# Substitutions in a nanobody against a Death-on-curing family protein

The target was a Death-on-curing family protein from Bacillota.

Target sequence: MSKIQLVVEDVLYFHEEMERTSRMEKGVRDMGLLASAVNAPFQSFGGVELYPTLTEKAARLCYGIAKNHPFFDGNKRTALHSMLVFLAVNGCALEEEDAVLEEVIIDVAAGNMASDELAVWLGEKVRRREMEGMWHG

Starting nanobody, numbered sequentially: EVQLVESGGGLVQPGGSLTLSCAASGSDISFYLMAWYRQAPGKKRELVAGIAGKSNTVYMDSVKGRFTISRDNAKNSVYLQMNSLRAEDTAVYYCAAMNILYRLRFQYWGQGTLVTVSS

Predicted starting complex, target first:
């Protein structure tokens, strides 16, 4: 079963809604860095995926947005939200308090948590959800 | 708290069309995963269509190509365009919302709107 990939337009949508609902500097700083962050989870080399598991892909998406800093503002929130939506559409959810999620994304953005470390943390926290065949149907 | 109110159901002939609307209040649903479910009498409630973000959509096999889910965040609303309706589409249709930070299920449900497809 192939995993559902978020596209650049999905992540732009999330950021644009944050611009509308909160006070932040608007706009995309670097569209190339955004595309790179969004596509990295599905990259392969020599026919082998670099991030084969769902949690590795989710972590790489979050890490890429947070570290590439493609927006002028709201990069941490957009990274976190994109990761959560990616997990949900692929049948997994992360049931965690907002304070814990905030600490995690701050650590990622500050360079204190690498993508592989985030993937391990997700593996401990993520629960598989039976979406009634919804997102893989 | 999110309140969801469906409208647009009614009686329609086979091959006809209906547009269902789901108006949300209490919270902005732009970050929620939204879905339409349906339940025919004596049957299990089943997913019809879902939308994440702007255009990440899913459909049950029997409605693909006939139904389209969409959202209008300015109106805090979700829609289901139903074309080429068949008798088996007869059901109560429910709008549902999931805040992805909560449990592994849709947390908010509307009261339902009845769609009857009959000659």
């Amino acid at each position: 079963m192939s995993k559902i990939q978020l596209v650049v337009e999905d992540v732009l949508y999330f950021h644009e809604e944050m611009e509308r609902t909160s006070r932040m500097e608007k706009g995309v700083r670097d569209m190339g860095l955004l595309a790179s962050a969004v596509n990295a989870p599905f990259q392969s080399f020599g026919g082998v995926e670099l991030y084969p598991t769902l949690t590795e892909k989710a972590a790489r998406l979050c890490y890429g947005i947070a570290k590439n800093h493609p927006f002028f503002d709201g990069n941490k929130r957009t990274a976190l939200h994109s990761m959560l939506v990616f997990l949900a559409v692929n049948g997994c959810a992360l049931e965690e308090e907002d304070a814990v999620l905030e600490e995690v994304i701050i650590d990622v953005a500050a360079g204190n948590m690498a993508s592989d470390e985030l993937a391990v943390w997700l593996g401990e926290k993520v629960r598989r959800r039976e979406m009634e065949g919804m997102w893989h149907g | 708290e999110v309140q969801l109110v469906e409208s647009g159901g009614g009686l329609v002939q086979p091959g006809g069309s209906l547009t269902l609307s789901c108006a949300a209040s209490g919270s902005d649903i732009s970050f929620y995963l939204m879905a339409w479910y349906r339940q025919a009498p004596g049957k299990k409630r089943e997913l019809v269509a879902g939308i994440a973000g702007k255009s990440n959509t899913v459909y049950m096999d029997s409605v693909k190509g006939r139904f389209t889910i969409s959202r209008d965040n300015a109106k805090n609303s979700v829609y289901l365009q139903m074309n080429s309706l068949r008798a088996e589409d007869t059901a109560v249709y429910y709008c549902a919302a999931m805040n992805i930070l909560y449990r592994l299920r849709f947390q908010y449900w509307g009261q339902g709107t009845l769609v009857t497809v009959s000659s």

All structures and binding outcomes described here came from computation, not from experiment.

## CDR3 and CDR2 near target Arg129 and Tyr13

The first trial, R105L, replaced a CDR3 arginine that only grazed target Arg129. Carrying R105L, the binder was predicted to bind about as well as its parent, the starting design, which was retained. The leucine was equally peripheral, although the binder shifted and its Leu104 lost contact with target Arg129. Neither side chain appeared to contribute much.

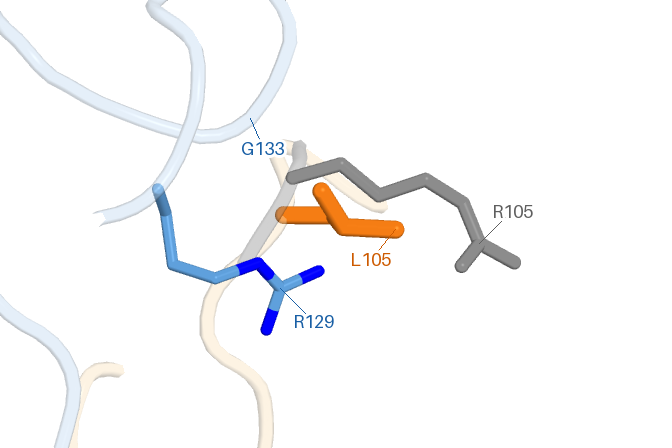
R105L near target Arg129 and Gly133, with the old side chain in gray, the new one in orange and target residues in blue. Here and below, any dashes link polar atoms that lie close in one sampled model; a bond that most other predictions lack is treated as absent in the text.

In CDR2, K54P replaced a lysine that lay against target Tyr13. With this substitution built in, the target was predicted to find the binder a far tighter partner, and the variant became the parent. Pro54 kept that contact and also met target Asp10. The ring may have stiffened the loop in a shape that suited the target helix.

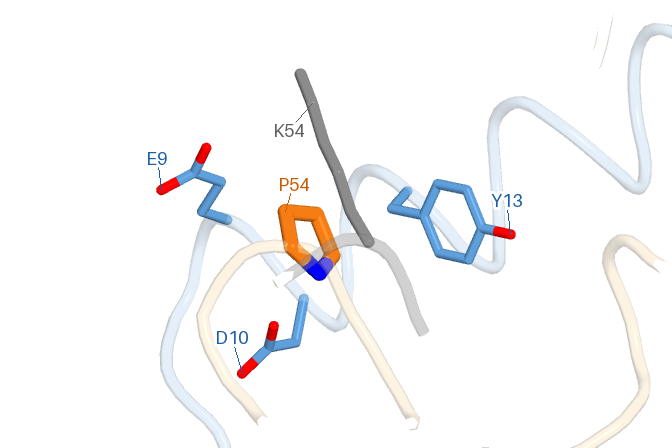
K54P beside target Glu9, Asp10 and Tyr13.

## CDR1 and CDR2 around target Trp135 and Met18

L33V shortened a CDR1 leucine that rested on target Trp135. Against the parent, predicted binding was far weaker, and leucine was kept. The complex could not be modelled reliably, so a loss of reach toward the tryptophan was only a possible explanation.

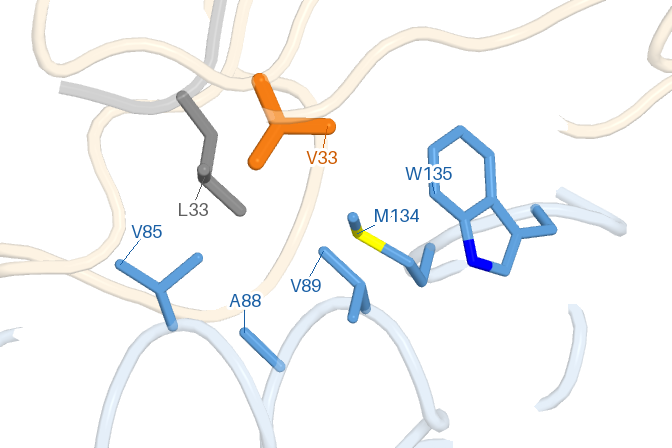
L33V among target Val85, Ala88, Val89, Met134 and Trp135.

F31Y added a hydroxyl to a CDR1 ring that touched target Glu17, Met18, Thr21 and His81. Carrying F31Y, the binder was expected to bind far worse than the parent and was discarded. No dependable binding geometry emerged. Burying a hydroxyl without a partner can be costly, but that cause could not be confirmed.

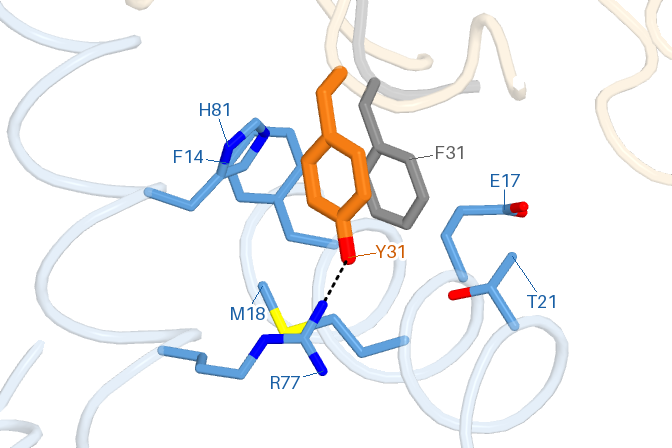
F31Y with target Phe14, Glu17, Met18, Thr21 and His81.

M34V changed a CDR1 methionine that made only glancing contact with target Trp135. With valine there, the modelled binder was an essentially unchanged partner, and the parent stood. Val34 was just as marginal, which probably explained the tolerance. Binder Leu47 lost its packing with target Met134, as did binder Asn73 with target Glu17.

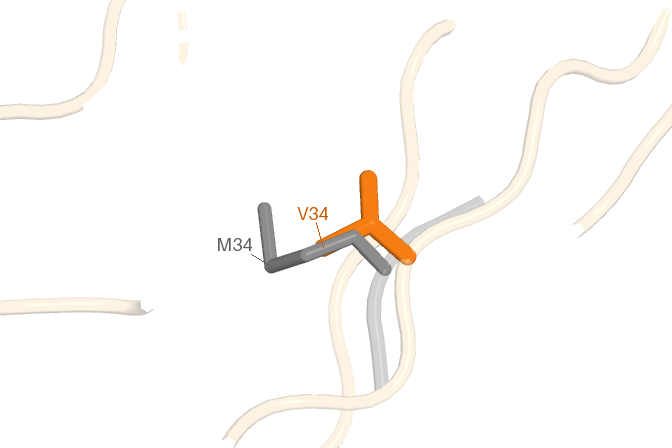
M34V, with no target residue close enough to be drawn.

V58F enlarged a CDR2 valine that sat against target Trp135. Relative to the parent, computed binding was far weaker, so valine stayed. Phe58 still met the tryptophan, but the binder moved, separating its Asn73 from target Glu17 and its Leu104 from target Ala88 and Gly91. The ring seemed too bulky to fit without disturbing distant contacts.

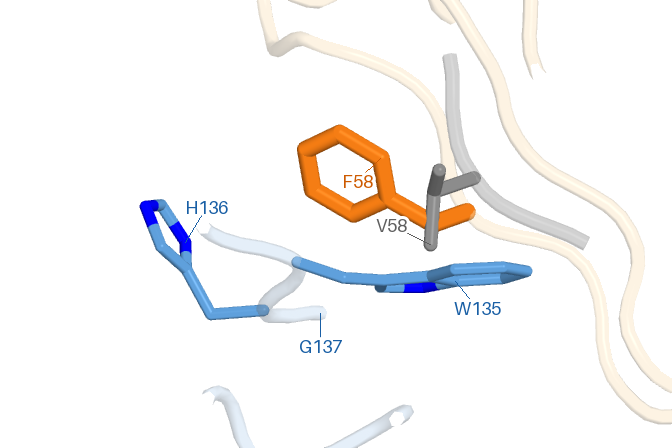
V58F beside target Trp135, His136 and Gly137.

## The loops along the target's helices and N-terminal segment

In CDR3, I100P replaced an isoleucine that contacted target Leu84, Val85 and Ala88. Carrying I100P, the binder was predicted to bind like the parent, which remained in place. Pro100 held target Leu84 and Val85 but not Ala88, while binder Leu33 gained contact with target Val85. A compact nonpolar ring apparently covered enough of this patch.

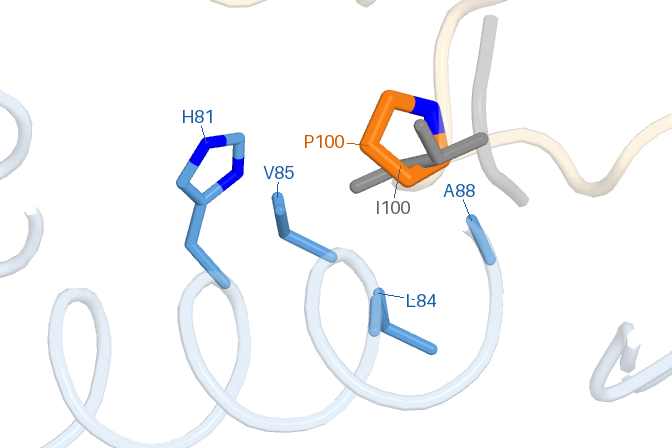
I100P facing target His81, Leu84, Val85 and Ala88.

S55R altered a CDR2 serine that formed a backbone hydrogen bond with target Asp10. With arginine introduced, the target was expected to find the binder much the same partner, and the substitution was not adopted. Arg55 preserved the bond, lay along target Val7 and Glu9, and formed a salt bridge with the latter. Binder Ile100 also reached target His81. These gains may have been offset by lost packing of binder Asn73 and Leu101 against target Glu17 and Leu84, respectively.

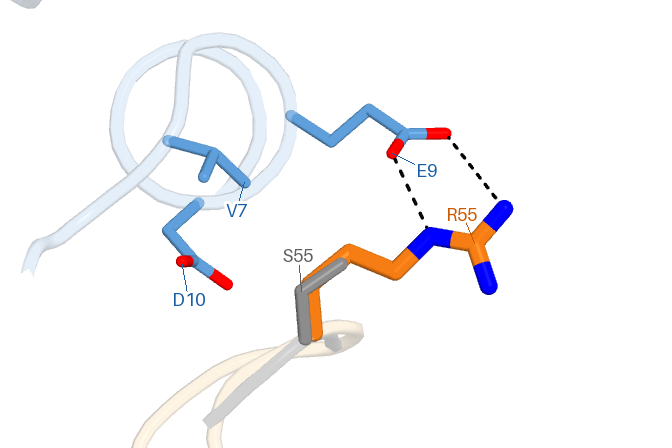
S55R beside target Val7, Glu9 and Asp10.

I100L moved the branch point of the CDR3 side chain covering target Leu84, Val85 and Ala88. Compared with the parent, predicted binding was far weaker, and isoleucine was retained. Leu100 touched the same residues, but binder Leu101 moved from target Leu84 to His81, and binder Asn73 and Leu104 lost target Glu17 and Gly91. Since proline had been tolerated, bulk farther from the backbone may have displaced the loop.

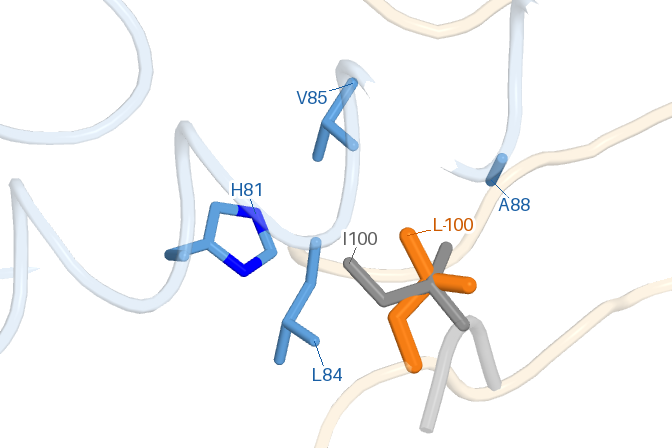
I100L facing target His81, Leu84, Val85 and Ala88.

D28Y removed a CDR1 aspartate that formed a salt bridge with target Arg20 while lying near the like-charged target Glu17. Carrying D28Y, the binder was computed to bind far worse than the parent and was dropped. Tyr28 rested on target Thr21, and binder Leu33 and Arg71 gained packing. However, binder Ser30 lost its backbone hydrogen bond to target Tyr13, and binder Leu47 and Leu101 left target Met134 and Leu84. Together with the missing salt bridge, these losses probably outweighed any relief of repulsion.

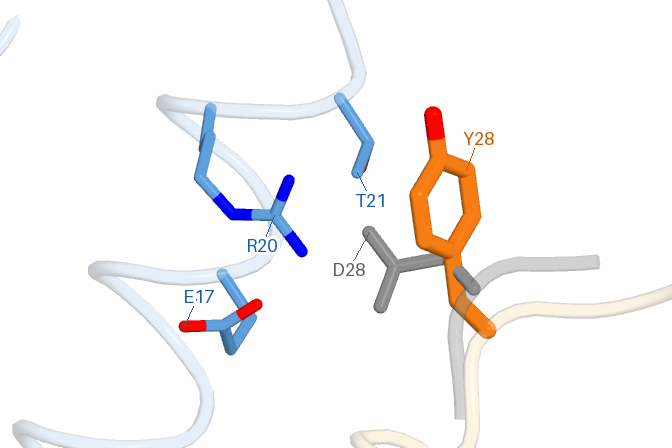
D28Y near target Glu17, Arg20 and Thr21.

N56Y replaced a CDR2 asparagine that hydrogen-bonded to the backbone of target Gln5. With tyrosine in its place, the binder was predicted to be a far looser partner, and the parent was kept. No trustworthy complex was obtained. The large ring plausibly could not reproduce a short polar link to the target's main chain.

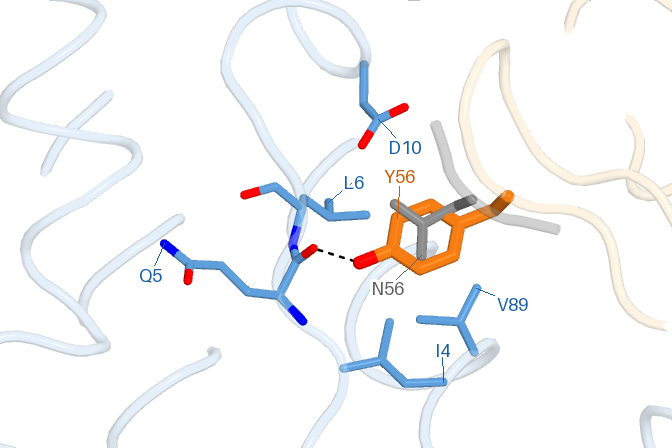
N56Y among target Ile4, Gln5, Leu6, Asp10 and Val89.

S55H again changed the CDR2 serine with the backbone hydrogen bond to target Asp10. Versus the parent, modelled binding was weaker, and serine stayed. Like arginine, histidine kept the bond, touched target Val7 and Glu9, and brought binder Ile100 to target His81. Binder Ile100 lost target Ala88, however, and binder Leu104 lost target Gly91 and Met131. Larger residues here seemed to cost packing elsewhere, and histidine had no salt bridge to compensate.

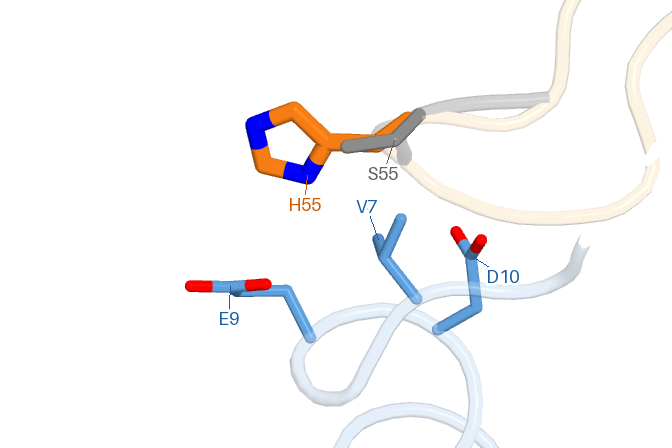
S55H beside target Val7, Glu9 and Asp10.

## CDR1 at target Tyr13 and Glu17

S30F replaced a CDR1 serine that touched and hydrogen-bonded to target Glu17 and made a backbone hydrogen bond with target Tyr13. Carrying S30F, the binder was predicted to bind better than the parent, and S30F/K54P became the new parent. Phe30 nestled among target Phe14, Glu17, Met18 and His81, taking over the Glu17 and Met18 contacts from binder Phe31. Binder Leu33 gained target Ala88 and Val89, and binder Asn99 formed a backbone hydrogen bond with target Arg129. Burial of the ring likely more than repaid the lost polar contacts, which included the salt bridge between binder Asp28 and target Arg20.

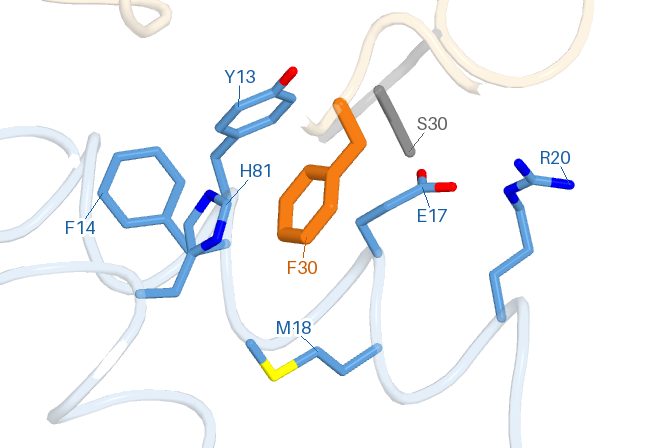
S30F with target Tyr13, Phe14, Glu17, Met18, Arg20 and His81.

## Contacts around target Gln5, Ala88 and Trp135

N56Y was then tested in S30F/K54P, where binder Asn56 hydrogen-bonded to the backbone of target Gln5 and also to target Asp10. With the substitution added, the target was expected to find the binder a far looser partner, so asparagine was retained. Once more the complex could not be placed with confidence. The repeated result suggested a need for a small polar side chain.

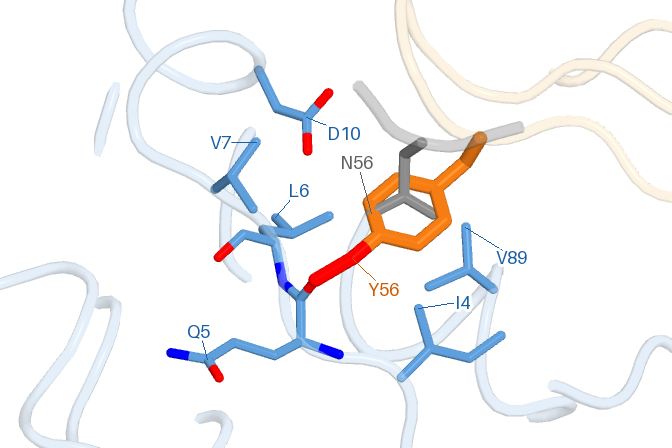
N56Y among target Ile4, Gln5, Leu6, Val7, Asp10 and Val89.

L33V was repeated in this parent, whose CDR1 leucine spanned target Ala88, Val89 and Trp135. Against the parent, predicted binding was far weaker, and the variant was set aside. Val33 reached only the tryptophan, and binder Tyr37 lost its hydrogen bond and packing with target Glu132, although binder Phe30 and Ile100 gained target Tyr13 and His81. Valine appeared too short to bridge the target's helix and C-terminal tail.

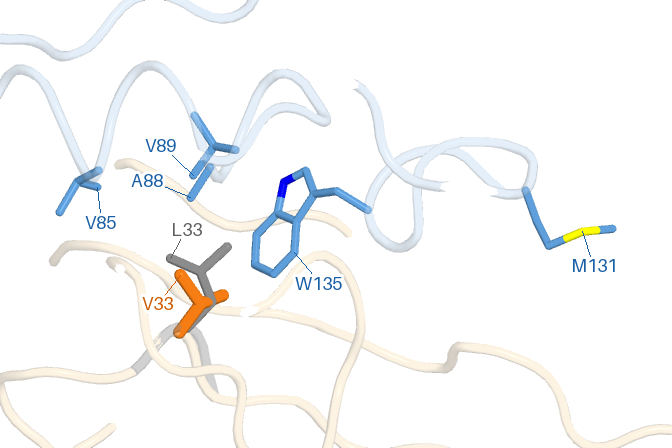
L33V among target Val85, Ala88, Val89, Met131 and Trp135.

I100L was also revisited, with the CDR3 isoleucine now lying against target Leu84 and Ala88. Carrying I100L, the binder was computed to bind far worse than the parent, which was kept. Leu100 touched only target Val85. Binder Leu33 lost target Val89 and binder Asn56 lost its backbone hydrogen bond with target Asp10, while binder Asn73 gained a hydrogen bond to target Glu17. In both parents, leucine's shape seemed to unsettle the wider interface.

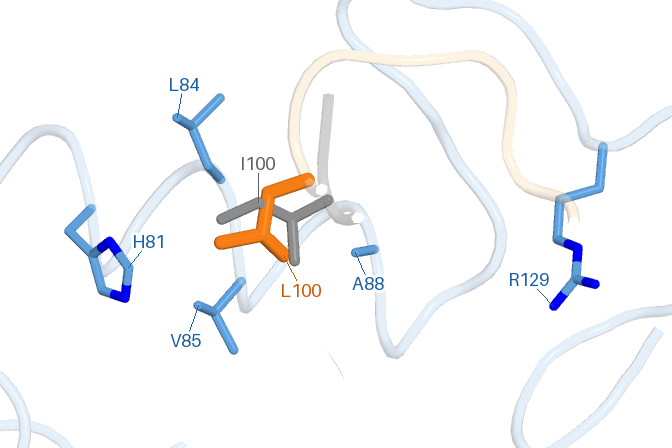
I100L with target His81, Leu84, Val85, Ala88 and Arg129.

## The interface as a whole

The best design was S30F/K54P, which had a confidently modelled interface and was predicted to bind far better than the starting nanobody.

Final sequence: EVQLVESGGGLVQPGGSLTLSCAASGSDIFFYLMAWYRQAPGKKRELVAGIAGPSNTVYMDSVKGRFTISRDNAKNSVYLQMNSLRAEDTAVYYCAAMNILYRLRFQYWGQGTLVTVSS

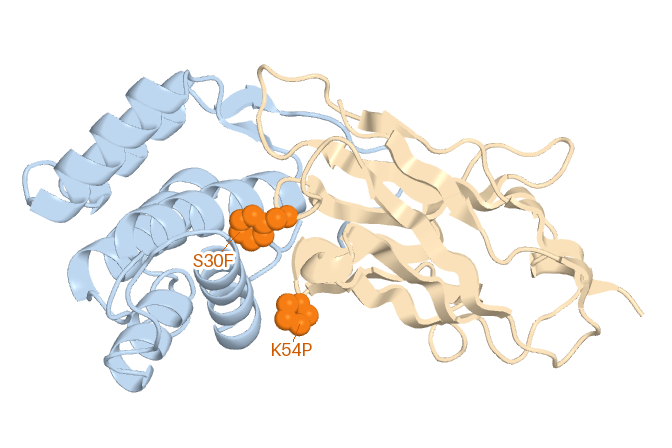
The final complex, with the target in pale blue, the binder in pale orange and the S30F/K54P side chains as orange spheres.

The predictions favored closely fitted nonpolar side chains on the binder: an aromatic ring at position 30 against target Phe14, Met18 and His81, and proline at 54 against target Asp10 and Tyr13. They also favored leucine at 33 to span target Ala88, Val89 and Trp135, a small valine at 58 beside that tryptophan, and isoleucine at 100 on target Leu84, where proline did about as well in the earlier parent. Among polar binder residues, Asn56 was preferred for bonding to target Gln5 and Asp10. Untested framework contacts added to the modelled interface, including binder Arg71 and Asn73 with target Tyr13, and binder Tyr37 and Arg45 with target Glu132.

The predictions disfavored tyrosine at binder positions 28, 31 and 56, phenylalanine at 58, histidine at 55, and even the conservative L33V and I100L. Substitutions at the peripheral positions 34 and 105 brought no predicted gain, nor did an added salt bridge at 55. Against this target, side-chain shape appeared to matter more than simply adding bulk or charge.